Designing a minibinder against a Caudoviricetes metallopeptidase domain

The target was a PolyVal metallopeptidase superfamily domain protein from Caudoviricetes, possibly one domain of a longer chain. Its site spanned helices, strands and adjoining loops, and the binder was a 69-residue miniprotein.

Target sequence: MERQELYIEKYDWHILLFLDYSCDYLNEVLDAMDKLKCGSKSYDIAYDNLSSCSINTGLTFSDYISRTSVIVISITNSEKEFLKSYHHELGHCAVHICQFYGIPLEGEEVQYLGQDLVDRTWDIAKIFLCDCDCCKNKRNEKKRDFEGNESHEK

Starting binder: DRAALEAEAKDLARQRVRIIARYNGWDDPVDEDGERGFFMFDGPPVDIDDPEFKRLIKRYLEVRARLRQ

Computed backbone of the complex, before any changes:
């Protein structure tokens, strides 16, 4: 699992990014959320989502008091599925920031913020967008380990 | 002073997050000690055309500008 911390100066916003999440990292992600003092209901929703051990999915949550977002992109079975999750979750984060500041969500600013999030996260994210044979084989190994597992062995 | 401005910024954020939750039909996101805020996982975003919300944003930005001095 790759980890990145960001600070977006224009919006005074903090982001904790987790890429290639699997259930093996559940406690680390939950600990990060607890340090943000997230409410118990939000923690329970995140626990239910993250503990499902699903692939090809993600999670974005934002604490508006601390101005911090946590973005989790799970293991994916293709570079296309990673791109879909990456786009989706960065989009949520951009919308959360703009909604907090009352910036019109149908305007250009939310789109440029989404682009800025891509620029800031690209060096880590591009690792998962490769479709070479080596990367395809690694994804197939991860997929087999989770889909064929009796849940808690992997 | 800086401590007073930081407390005001937190209070302005609490008020705004409650308005956001009301417009989205969610329960009050602010916990009993006021240190935790709203979380948004899914759902269509809602533009908030509310004079009180806009007023709170304006004051929040003024407070932040003073904190950066």

All structures and outcomes were inferred from computational predictions, not measured. Each round made substitutions in the best binder so far, the baseline, and they were discarded unless described as kept.

1. Ile20→Phe/Arg36→Ala replaced a first-helix residue lying against target Tyr64 and Gln99 and a loop arginine hydrogen-bonded to the backbone of target Lys37 and Cys38. The variant was predicted to engage the target less strongly than the starting binder. No reliable bound arrangement emerged, so the contacts offered no explanation.

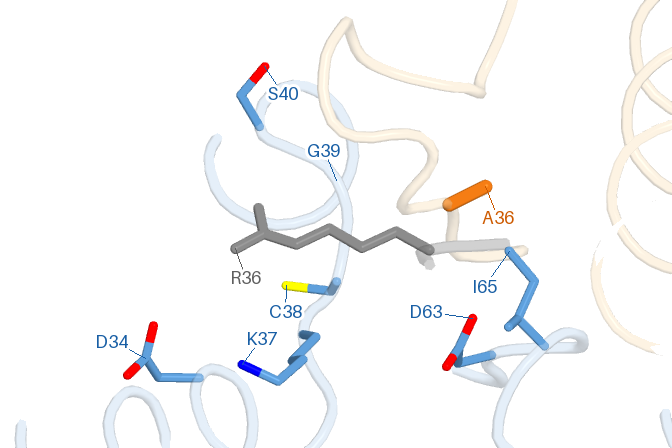
Arg36→Ala near target Lys37, Cys38 and Gly39, with the old side chain gray, the new one orange and target residues blue. Here and below, any dashes link polar atoms that lie close in one sampled model; the description keeps to bonds found in a majority of the models.

2. Arg36→Glu/Phe38→Val changed the same arginine and a loop phenylalanine that grazed target Ser62 to Tyr64. Introducing the pair increased predicted affinity, and both were kept. Glu36 hydrogen-bonded to the target backbone from Gly39 to Ser42 and to the Ser42 side chain, while Val38 settled against target Lys41, Ile45, Phe61 and Asp63. A target helix begins here, and its exposed backbone NH groups probably suited a carboxylate, although neither substitution was tested alone.

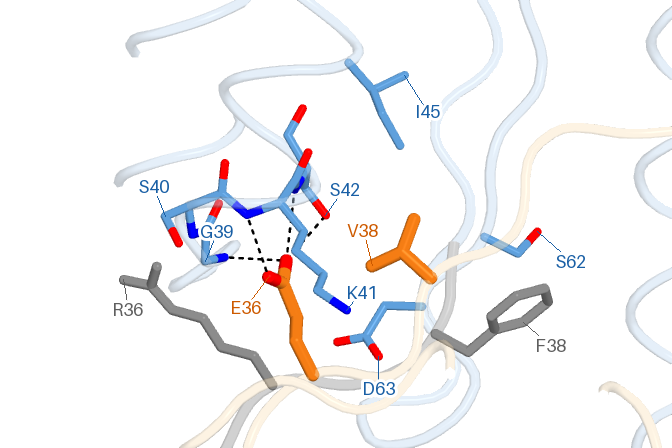
Arg36→Glu/Phe38→Val beside target Gly39 to Ser42, Ile45 and Asp63.

3. Asn24→Gln/Gly37→Ala altered a first-helix residue that brushed target Gln99 and a loop glycine whose backbone bonded to target Asp63 and Tyr64. The prediction was a better binder than the baseline, and both were kept. Gln24 remained peripheral, while Ala37 preserved the backbone bonds and added contact with target Ile65. Its methyl group may have filled a small gap or steadied the loop.

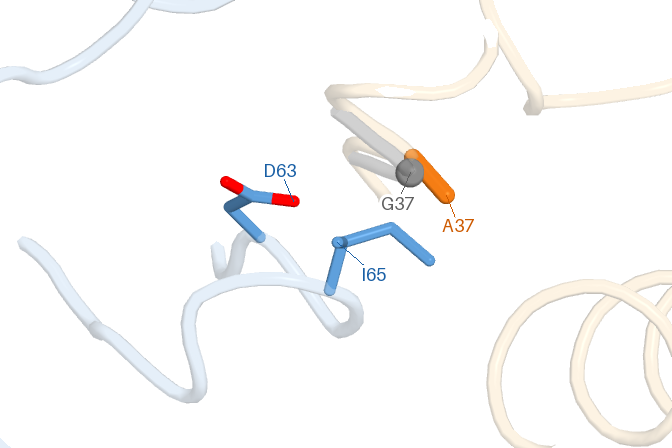
Gly37→Ala with target Asp63 and Ile65.

4. Val30→Asp/Val38→Ile replaced two loop valines, the first skimming target Lys41, the second seated among target Lys41, Ser42, Ile45, Phe61 and Asp63. Against the baseline, the pair lost heavily on predicted binding. Asp30 made no lasting contact, Ile38 lay against target Tyr64 instead, and binder Glu36 lost backbone bonds to target Gly39 and Ser40. The loop seemed to have shifted, which either substitution could have caused.

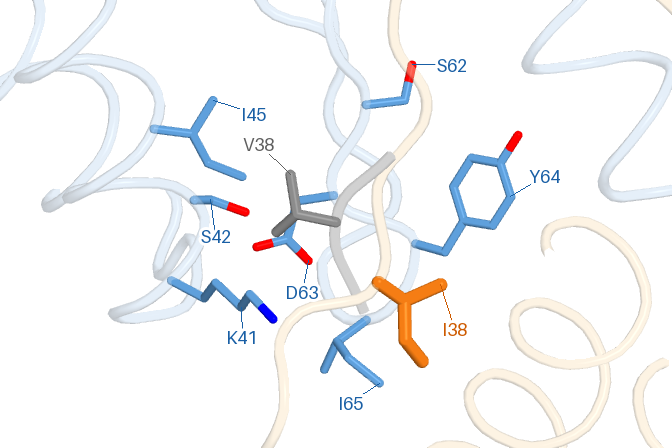
Val38→Ile among target Lys41, Ile45, Asp63 and Tyr64.

5. Pro29→Glu/Ala37→Tyr changed loop residues whose backbones bonded to the target, the proline at Lys41 and the alanine at Asp63 and Tyr64. The variant was modelled as engaging far less strongly than the baseline. Glu29 retained its bond, but Tyr37 scarcely reached the target, and binder Glu36 lost bonds to target Gly39 and Ser42. The ring was probably too large for a position that had accommodated glycine and alanine.

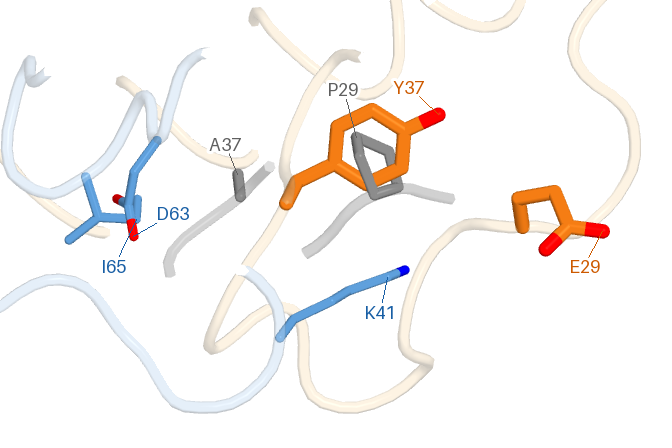
Pro29→Glu/Ala37→Tyr near target Lys41, Asp63 and Ile65.

6. Arg14→Glu/Val38→Ile reversed a first-helix charge beside target Ile65 and enlarged the valine resting on target Ile45 and Phe61. Introducing them sharply decreased predicted affinity. The contacts changed too little to explain this, with Ile38 losing only target Ser42. Isoleucine at position 38 had now accompanied two large losses, suggesting a tight fit, though it was never tested alone.

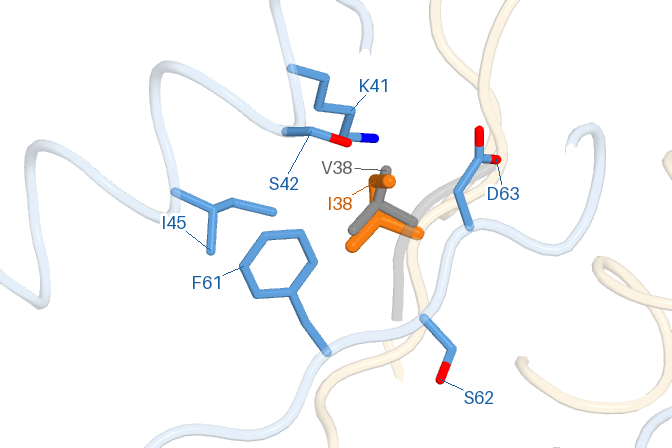
Val38→Ile with target Lys41, Ser42, Ile45 and Phe61.

7. Tyr60→Lys/Arg64→Gln altered the second helix, where the tyrosine bonded to target Arg67 and leaned on Phe100 and Tyr101, and the arginine formed a salt bridge with target Asp12. The result was expected to be a much poorer binder than the baseline. It could not be placed on the target with confidence. Losing both the ring and the salt bridge, while putting a positive charge near target Arg67, plausibly contributed.

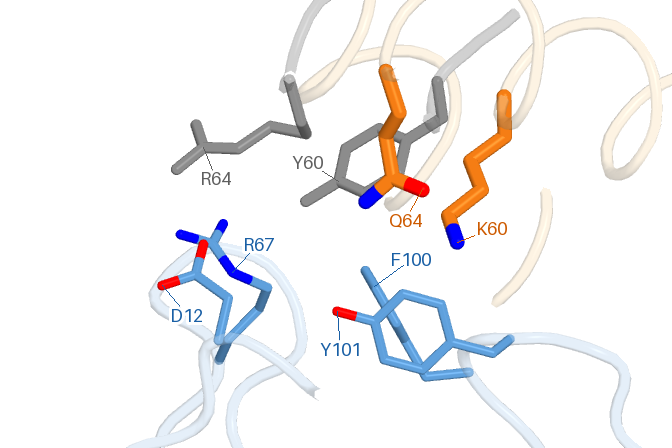
Tyr60→Lys/Arg64→Gln facing target Asp12, Arg67, Phe100 and Tyr101.

8. Ile20→Val/Ile57→Met changed one isoleucine in each helix, the first touching target Tyr64 and Gln99, the second target Tyr101. The pair lost to the baseline on computed binding. Val20 no longer reached Tyr64, and although Met57 added target Phe100, binder Arg16 stopped resting on that ring. Looser packing along the first helix may have outweighed the gain.

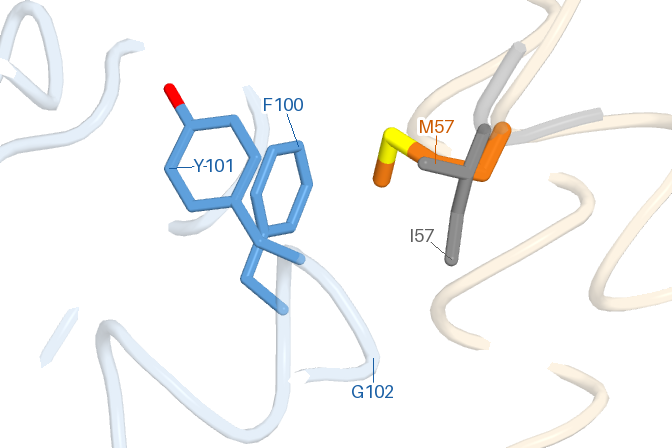
Ile57→Met beside target Phe100, Tyr101 and Gly102.

9. Glu36→Arg/Val38→Glu replaced the glutamate capping the target helix and the valine on target Ile45 and Phe61. This variant was predicted to engage far more weakly than the baseline. Arg36 bonded to the backbone of target Leu36 and Lys37, while Glu38 bonded to target Gly39 and Ser42 but did not touch Ile45. Moving the carboxylate apparently rebuilt only part of the cap and sacrificed hydrophobic packing.

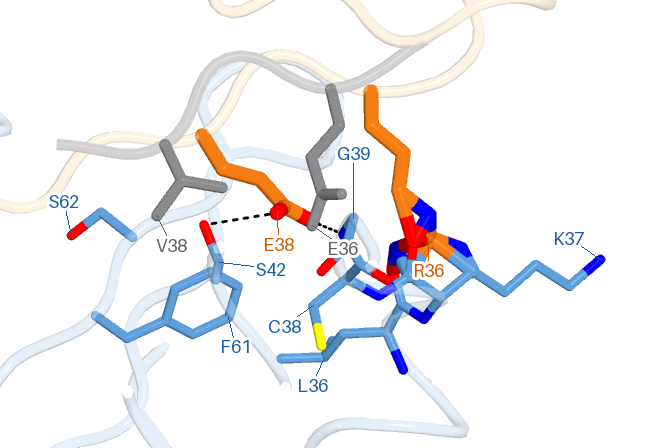
Glu36→Arg/Val38→Glu near target Leu36 to Gly39, Ser42 and Phe61.

10. Asp42→Gln/Asp47→Ala removed two loop charges: Asp42 had no consistent partner, whereas Asp47 touched target Pro104 and bonded to the backbone of Leu105. The substitutions decreased modelled affinity. Gln42 met target His92, but Ala47 made no stable contact, and binder Pro45 left target Val95. Losing the hydrogen bond may have cost more than was gained by easing repulsion from target Glu106.

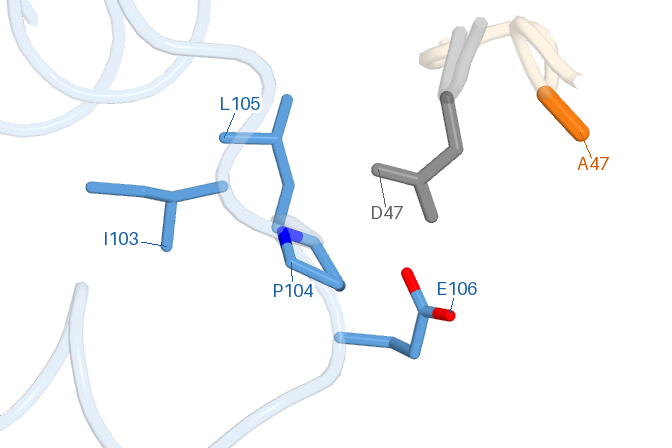
Asp47→Ala alongside target Ile103 to Glu106.

11. Ile48→Ser/Ile57→Val changed a loop residue with no regular target contact and a second-helix residue on target Tyr101. The prediction was a better binder than the baseline, and both were kept. Ser48 grazed target Pro104, and Val57 stayed on Tyr101. Binder Asp42 and Gly43 gained hydrogen bonds to target His96 and Gln99, respectively, so the benefit may have come indirectly, through a resettling of the loop.

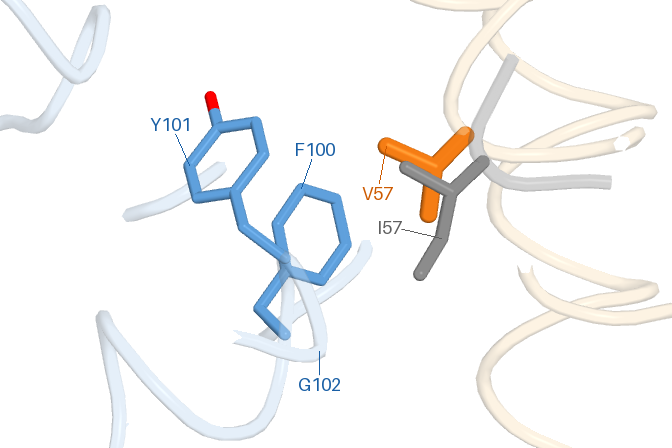
Ile57→Val with target Phe100, Tyr101 and Gly102.

12. Val17→Ile/Glu35→Asp enlarged a first-helix residue on target Tyr64 and shortened a loop residue that brushed target Asp63 and Ile65. Against the baseline, they lost by a wide margin on predicted binding. Ile17 still touched Tyr64 and Asp35 skimmed Ile65, but binder Glu36 lost bonds to target Lys41 and Ser42. Even conservative substitutions could apparently disturb the helix cap.

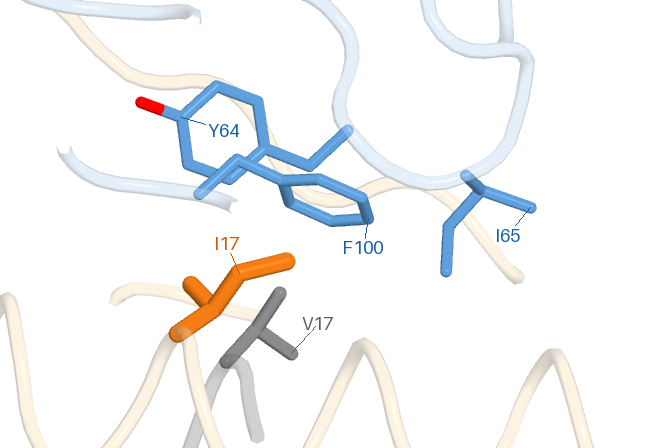
Val17→Ile near target Tyr64, Ile65 and Phe100.

13. Gly34→Glu/Tyr60→Phe replaced a loop glycine lightly touching target Ile65 and the tyrosine bonded to target Arg67. The variant was computed to engage much less strongly than the baseline. Glu34 found no stable partner. Phe60 retained the aromatic packing without the hydrogen bond, and binder Arg64 lost its salt bridge to target Asp12. The hydroxyl probably mattered, though losing glycine's flexibility could also have hurt.

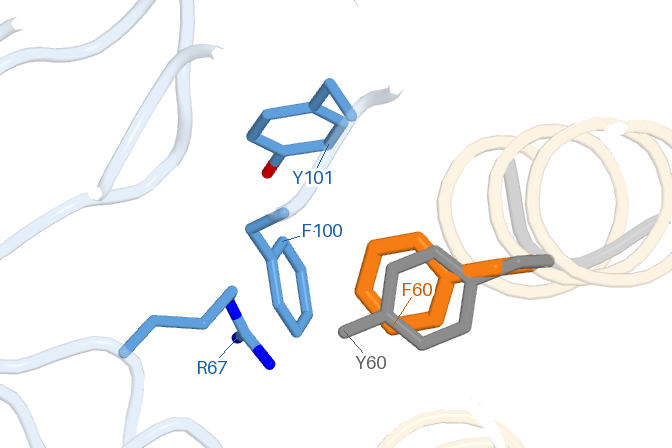
Tyr60→Phe against target Arg67, Phe100 and Tyr101.

14. Arg14→Ile/Arg16→Met replaced two first-helix arginines, one now only grazing target Ile65, the other lying on target Phe100 and bonding to its backbone. Introducing them increased expected affinity, and both were kept. Ile14 stayed marginal, while Met16 held the ring without the hydrogen bond. Binder Val17 and Ile20 also reached Phe100, suggesting a more continuous hydrophobic patch.

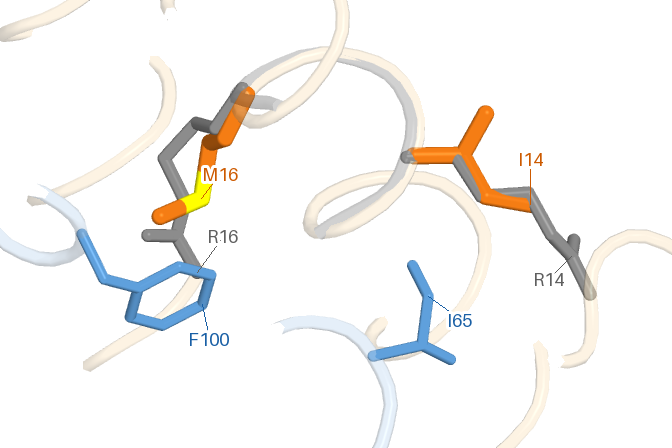
Arg14→Ile/Arg16→Met beside target Ile65 and Phe100.

15. Glu36→Asp/Phe39→Val shortened the capping residue and shrank a loop residue that touched target Tyr64 and paired with the backbone of Ser62. The prediction was a poorer binder than the baseline. Asp36 retained the cap's hydrogen bonds, and Val39 preserved its contacts and added target His96, but binder Val17 lost target Ile65 and Phe100. The smaller side chains may have shifted the first helix's packing.

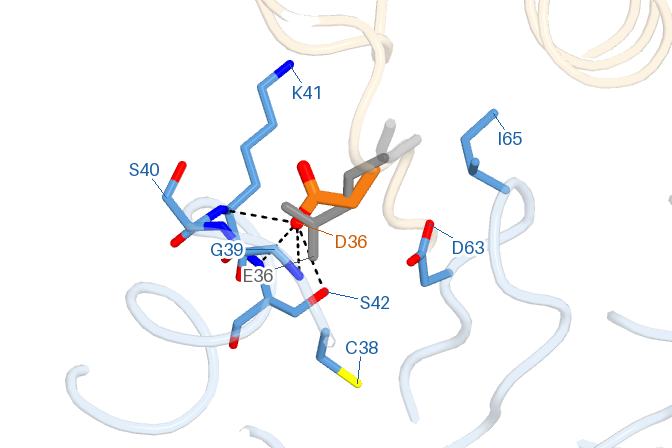
Glu36→Asp with target Gly39 to Ser42 and Asp63.

16. Glu36→Arg/Ser48→Phe reversed the capping residue's charge and enlarged the loop serine grazing target Pro104. Against the baseline, the pair lost heavily on modelled binding. Phe48 rested on Pro104, but Arg36 made none of the capping bonds, and binder Val38 left target Lys41 and Ile45. As in round 9, arginine seemed ill-suited to the partially positive start of a helix.

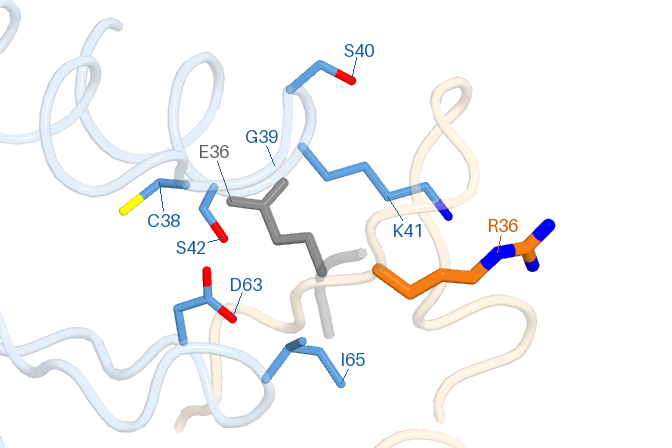
Glu36→Arg near target Gly39 to Ser42, Asp63 and Ile65.

17. Pro45→Val/Arg68→Glu changed a loop proline on target Leu105 and a second-helix arginine salt-bridged to target Asp12. The variant was predicted to engage less strongly than the baseline. Val45 added target Gln99 and Gly102, whereas Glu68 had no lasting contact. The lost salt bridge, or a more flexible loop, may have outweighed the extra packing.

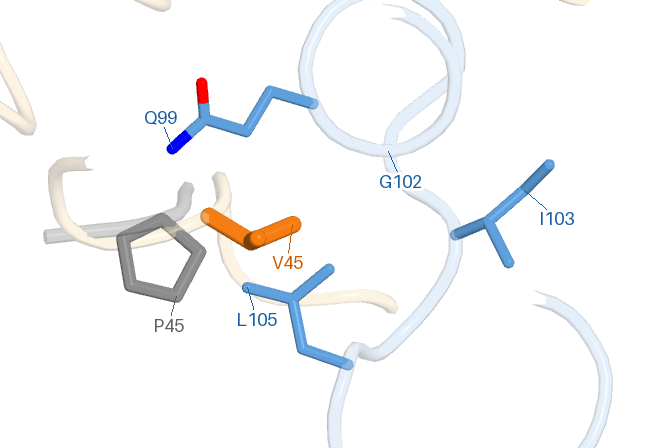
Pro45→Val among target Gln99, Gly102 and Leu105.

The best design was the baseline from round 14, carrying Arg14→Ile/Arg16→Met/Asn24→Gln/Arg36→Glu/Gly37→Ala/Phe38→Val/Ile48→Ser/Ile57→Val. It was predicted to bind far better than the starting binder, with a confidently modelled interface.

Final binder: DRAALEAEAKDLAIQMVRIIARYQGWDDPVDEDGEEAVFMFDGPPVDSDDPEFKRLVKRYLEVRARLRQ

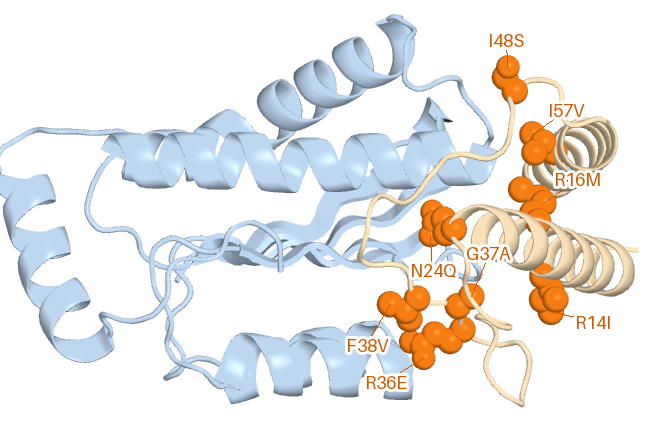
The whole final complex, with the target pale blue, the binder pale orange and side chains that differ from the start as orange spheres.

Because substitutions came in pairs, the preferences of single positions remained inferences. In the binder's loop, the predictions favored glutamate at 36 to cap target Gly39 to Ser42, a small alanine at 37 beside target Ile65, and a compact valine at 38 on target Ile45 and Phe61. Backbone bonds from binder Ala37 and Phe39 held this segment along target Ser62 to Tyr64, while binder Asp42 bonded to target His92 and His96.

On the binder's helices, the predictions favored hydrophobic Met16, Val17 and Ile20 around target Phe100 and Tyr64, with binder Val57 and Leu61 on target Tyr101. They also favored tyrosine at 60, offering both a ring and a hydrogen bond to target Arg67, and arginines at 64 and 68 facing target Asp12. They disfavored designs with arginine at 36, extra bulk at 17, 37 or 38, a charge at 38, or a second helix missing its polar contacts.